Side-chain changes in a minibinder against a Nocardioides ANTAR domain protein

The site on this ANTAR domain-containing protein from Nocardioides is a helical surface where leucine, isoleucine, methionine and alanine lie among glutamates and arginines. A binder has to cover the nonpolar patches while leaving the neighbouring charges with water or a polar partner.

Target sequence: MIDAQRPDQAAESDATPLAIAAMEIEHLQRGMQARTVIGQAQGILMERLGMSAAQAIDYLRRVSSHSNRKLVDIARHIAETRELPTAE

Starting minibinder, 89 residues: MTEKELRKYLKAFEENGPEAVEEHFSPEILKDILKMILELIGFSEEEIAKIIEDILKKMKASGKYKNPYDVLEFYLEELKKIYKEKLNQ

Backbone model:
Amino acid sequence: MIDAQRPDQAAESDATPLAIAAMEIEHLQRGMQARTVIGQAQGILMERLGMSAAQAIDYLRRVSSHSNRKLVDIARHIAETRELPTAE
Amino acid sequence: MTEKELRKYLKAFEENGPEAVEEHFSPEILKDILKMILELIGFSEEEIAKIIEDILKKMKASGKYKNPYDVLEFYLEELKKIYKEKLNQ
């Protein structure tokens, strides 16, 4: 049954170059969206903790590394809840 | 940059945003990403050069080239148009 968005791509086994192009365009688009949510988290960290923008990004990187979570997911949580992550 | 390196770069960009990726975007990295995607769509090297030239001309006329993120957004919108046109062929 056709349940995929792109049934015509299944005719070439594996992903076609055109399908791969769509994936890379989507990655690029999501990176731009991540920029927005990370900026929101940076602003919250700057306000709550007196950090510079650079310090806020470094903080997010450290939390991401220690918790094994994607930086964008941590930033989204901060932006949505206005809560700080647990201590690193 | 190789295609493998560029894909790794884009994955990091998606997961961590532009501030976390290699410390900064450069015009050369952005251009390499554009070339890679246009090659995947199926354009020749000559066609890609022409397409990039046209995109840069449009961007310059718009005045939206002050920082790499404005450039990236412009590239993204043009890529989406080009992809849709190719899909309809």

All structures here are computer models, and every effect on binding is predicted from them rather than measured. Mutations are always in the binder, and each mutant is made from and compared with the best design so far.

1. G17I/E19L ranks far lower than the starting design. In the starting binder, loop residue G17 grazes target A34 and I38, while E19 in helix 2 rests against target I57 and makes a backbone hydrogen bond to target R61. The mutant cannot be placed reliably. Crowding at the loop or loss of a charge near arginine could be responsible.

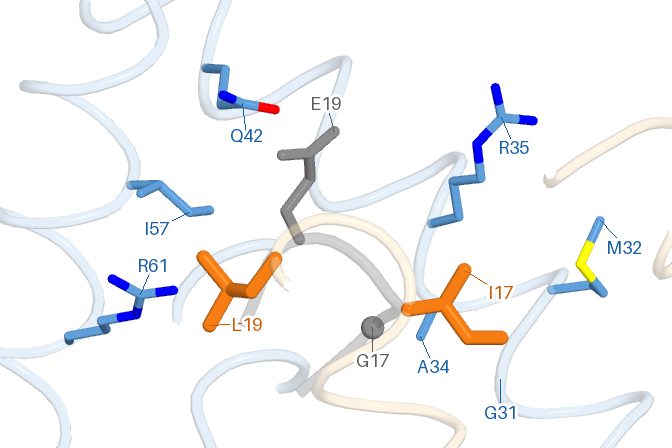
G17I/E19L overlaid on the earlier pose near target A34, R35, I57 and R61, with old side chains gray, new ones orange and target residues blue. Throughout, dashed lines are the polar contacts of just the one model drawn; some don't hold up in repeat predictions, and the text doesn't count them.

2. With E19R/I37P, predicted affinity falls sharply. Binder I37 in helix 3 originally meets target E24 and I25, and no dependable pose emerges after the change. Proline may disrupt that helix, and arginine at binder position 19 may repel target R61, but the two effects cannot be separated.

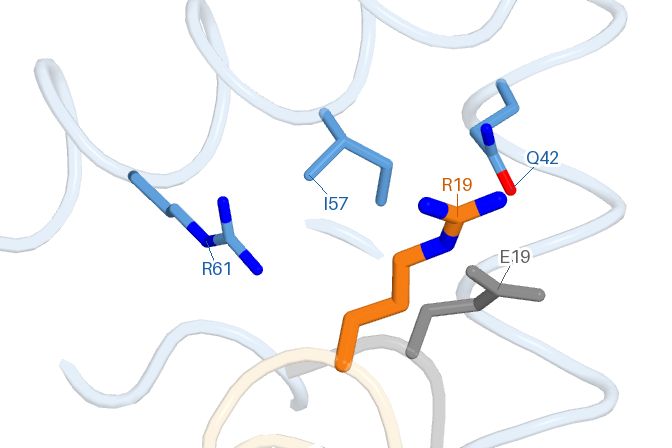
E19R beside target Q42, I57 and R61.

3. L10Q is predicted to destabilize the complex. This helix 1 side chain shifts from target E24 to H27. Binder F13 also loses target L28 and M32, and binder E15 loses its backbone hydrogen bond with target V72, suggesting that the polar replacement changes how the whole helix sits.

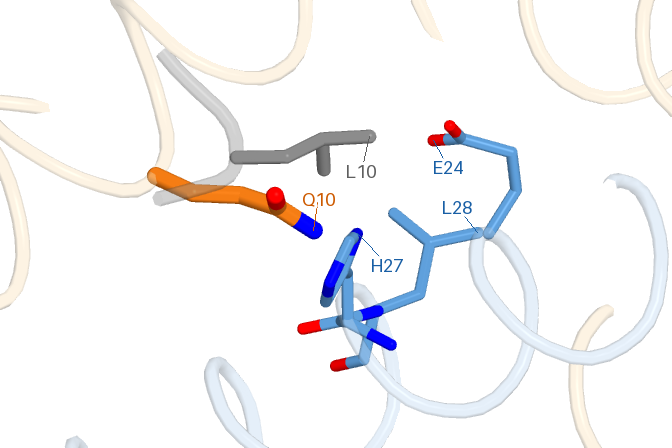
L10Q with target E24, H27 and L28.

4. L10H/K80M/Y83D ranks much lower. Before mutation, binder L10 touches target E24, while in helix 5 binder K80 meets target I25 and binder Y83 covers target L18, A22 and I25. The new pose is too uncertain to interpret. Aspartate against that nonpolar patch is a plausible cost, though any of the mutations may contribute.

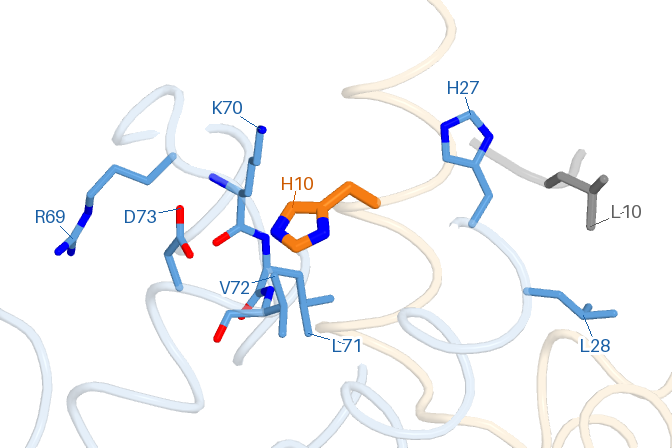
L10H overlaid on the earlier pose, with target H27, L28, K70, L71 and V72.

5. Y83W leaves predicted affinity about the same. Tryptophan keeps tyrosine's contacts with target L18, A22 and I25 and adds A21, but binder I41 and K80 lose target L18 and I25, respectively. Either aromatic ring appears to suit the patch, and tyrosine stays.

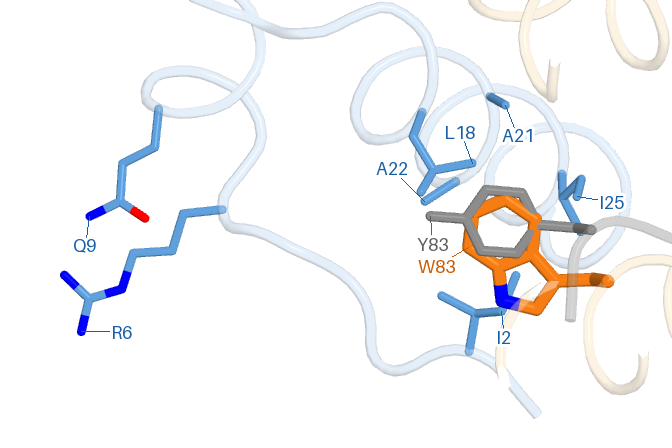
Y83W against target L18, A21, A22 and I25.

6. G17W/A20Q/L76W is predicted to destabilize the complex severely. Originally, binder G17 skims target A34 and I38, binder A20 in helix 2 just reaches target R61, and binder L76 in helix 5 lies against target L28 and Q29. The mutant has no trustworthy placement. One or both tryptophans may be too bulky for the space.

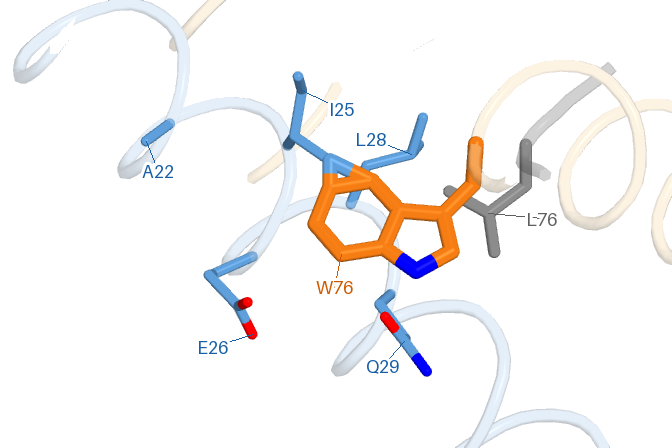
L76W near target I25, L28 and Q29.

7. E14Q/P18L ranks about level and is not kept. In helix 1, glutamine retains glutamate's contacts with target H27 and R30 and adds a hydrogen bond to H27. In helix 2, leucine gives up proline's contact with target R35. The gain and loss may cancel, or both may matter little.

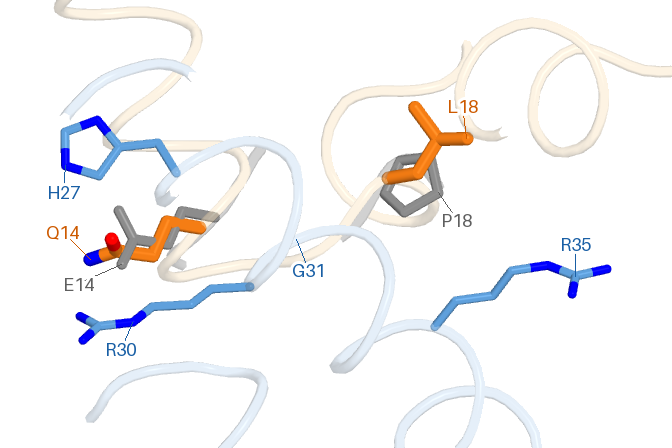
E14Q/P18L with target H27, R30, G31 and R35.

8. L76Y makes no clear difference to predicted affinity. Tyrosine extends leucine's coverage of target L28 and Q29 to I25 and M32, and binder E73 also reaches target M32. Binder F13 and K80 lose contacts, however, and binder E19 loses its hydrogen bond to target R61. The wider coverage seems to be offset elsewhere, so the starting design remains the best so far.

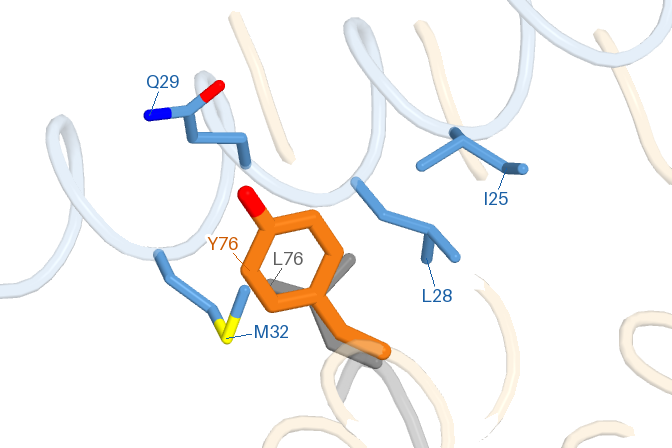
L76Y among target I25, L28, Q29 and M32.

9. E3R/E22D is predicted to stabilize the complex. Neither original glutamate has a lasting target contact. The new R3 in helix 1 lies against target I20, while D22 in helix 2 stays unengaged and binder E14 loses target H27. Arginine offers a long hydrocarbon stem and a positive charge near an acidic stretch of the target, a plausible benefit that is not isolated here. Both mutations carry forward.

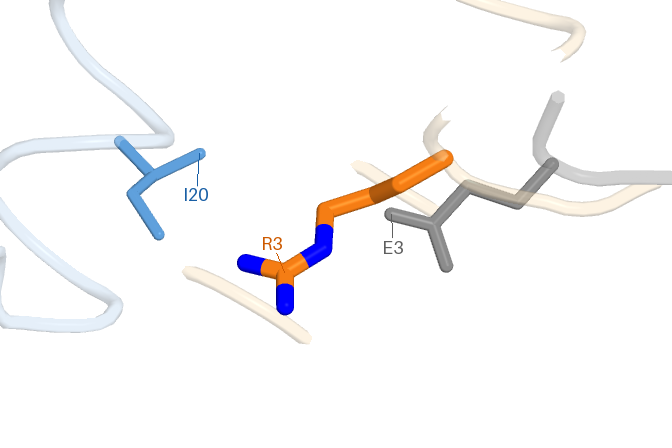
E3R next to target I20.

10. Predicted affinity falls steeply with N16F/E19W/L79Y. Binder position 16 in helix 1 still only brushes target I38 and L71, now also S64. Position 79 in helix 5 keeps target I25 and adds L28, while binder L72 loses target M32. Tryptophan at binder position 19 touches target I57 and R61 but cannot make the salt bridge that glutamate now has with R61. The added aromatic surface may be a poor exchange for that charge pair.

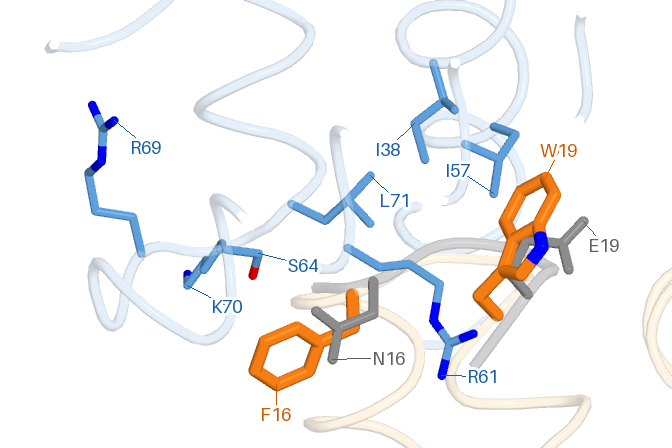
N16F/E19W with target I38, I57, R61, S64 and L71.

11. F13V/L40Y/Y69F ranks higher. Valine in helix 1 trades phenylalanine's contacts with target G31 and M32 for light touches around G31 and R35. Tyrosine in helix 3 covers target P17, I20 and A21 as leucine did, and phenylalanine in helix 5 keeps target M32 and R35. Elsewhere, binder R3 gains a salt bridge with target E24 and binder L6 meets target L28, while binder E15 releases target K70 and V72. The smaller valine may let helix 1 settle differently, but no single mutation can be credited. All three are kept.

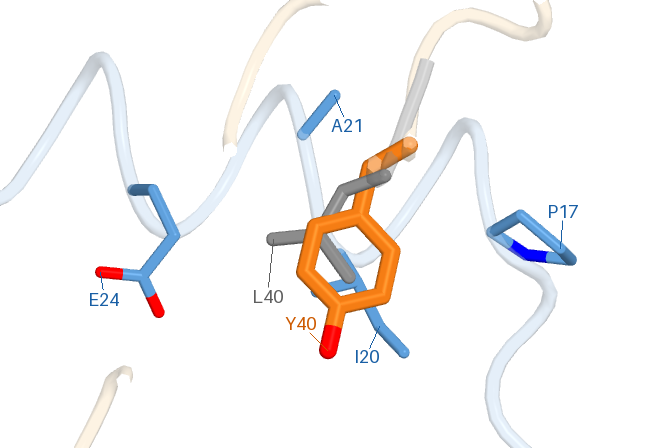
L40Y over target P17, I20, A21 and E24.

12. For E19Q/I33L, predicted affinity falls. Where glutamate only grazed target Q42 and I57, glutamine contacts target R35, I38 and I57 and hydrogen bonds to the R35 backbone. Leucine in helix 3, however, loses isoleucine's contact with target L28, and binder R3 loses target I20 and its salt bridge with E24. These losses apparently outweigh the gains, which also include binder R7 and L10 meeting target E24.

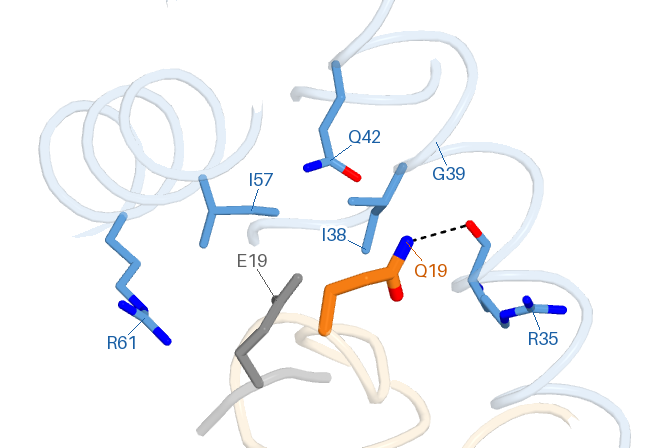
E19Q near target R35, I38, Q42, I57 and R61.

13. With Y9K, predicted affinity rises. Neither side chain at this helix 1 position holds a target contact, so direct interactions do not explain the result. Binder N16 gains a hydrogen bond to target R61, binder P18 reaches target G39 and binder V21 meets target R35, while binder E14 leaves target K70 and V72. An indirect shift in pose is a possible cause. Y9K carries forward.

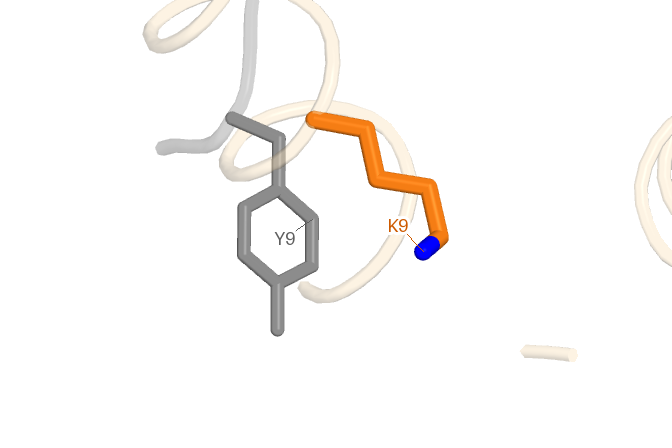
Y9K, with no target residue near enough to draw.

14. I33P is predicted to destabilize the complex greatly. Proline loses isoleucine's contact with target L28 and, lacking a backbone amide hydrogen, probably disturbs helix 3. Binder R3, N16 and P18 lose their links to target I20, R61 and G39, respectively. Binder E14 returns to target K70 and V72, evidently without compensating.

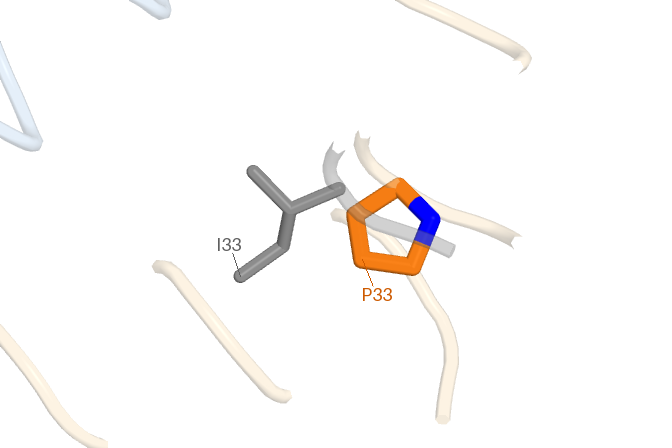
I33P with the old binder overlaid on the new pose and no target residue near enough to draw.

15. R7D/Y40K ranks far lower. Aspartate in helix 1 preserves arginine's hydrogen bond to target H27 but loses the salt bridge with target E24. Lysine keeps tyrosine's contacts with target I20 and A21 and exchanges P17 for E24. Binder R3 also leaves target I20, although binder E19 gains a salt bridge with target R61. Charge reversal near the target's glutamate and reduced nonpolar coverage could both contribute.

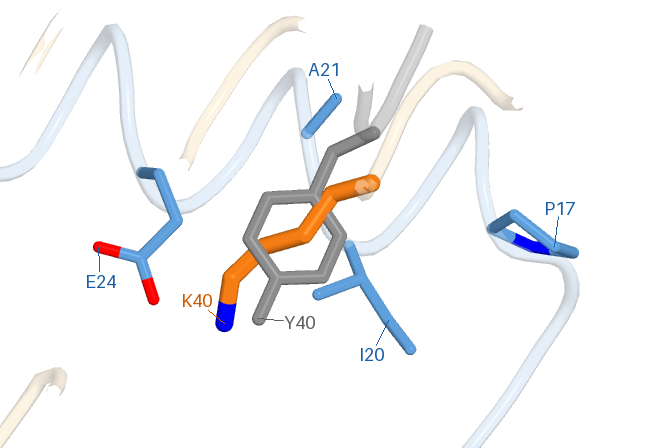
Y40K beside target P17, I20, A21 and E24.

16. P18K/M36E/L87M brings a large fall in predicted affinity. Beforehand, binder P18 nestles against target R35, I38 and G39, while binder M36 in helix 3 and L87 in helix 5 lightly touch target E24 and L18, respectively. The mutant's position is unresolved. Repulsion is a reasonable guess, since lysine would approach target R35 and glutamate would approach target E24.

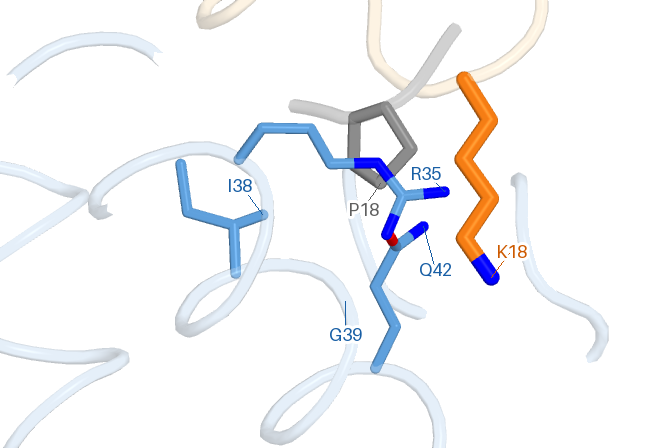
P18K overlaid on the earlier pose near target R35, I38, G39 and Q42.

The best design overall is mutant 13, which carries E3R/Y9K/F13V/E22D/L40Y/Y69F. It ranks far higher than the start, and its interface is predicted with confidence.

Final sequence: MTRKELRKKLKAVEENGPEAVDEHFSPEILKDILKMILEYIGFSEEEIAKIIEDILKKMKASGKYKNPFDVLEFYLEELKKIYKEKLNQ

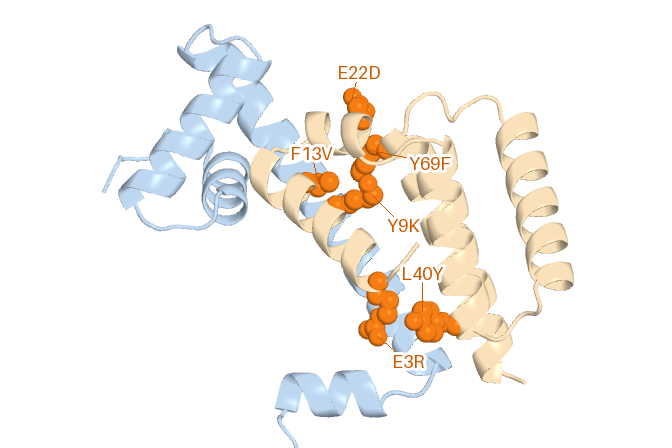
The whole final complex, with the target pale blue, the binder pale orange and side chains that differ from the start as orange spheres.

The predictions favor a binder that covers the target's nonpolar stripe from P17 to M32. Binder I37, Y40, I41, L79 and Y83 cover the stretch through target I25, while binder L6, L10, I33, F69, L72 and L76 surround target L28 and M32. These positions suit aliphatic or aromatic side chains, although enlarging them with L76Y or Y83W brings no predicted gain.

Along the edges, the favored models pair binder R3 with target E12 and E24, and binder R7 with target E24 and H27. Binder N16 and K80 hydrogen bond to target R61 and Q29, and the compact binder residues V13, P18 and V21 lie against target R35. Binder G17 and E19 are prudent to retain, since every mutant replacing either ranks lower, though always alongside other mutations. The predictions disfavor proline within helix 3 and glutamine at binder position 10. Less certainly, because the evidence comes from combined mutations, they also disfavor charges on the nonpolar stripe and like charges facing target E24, R35 or R61.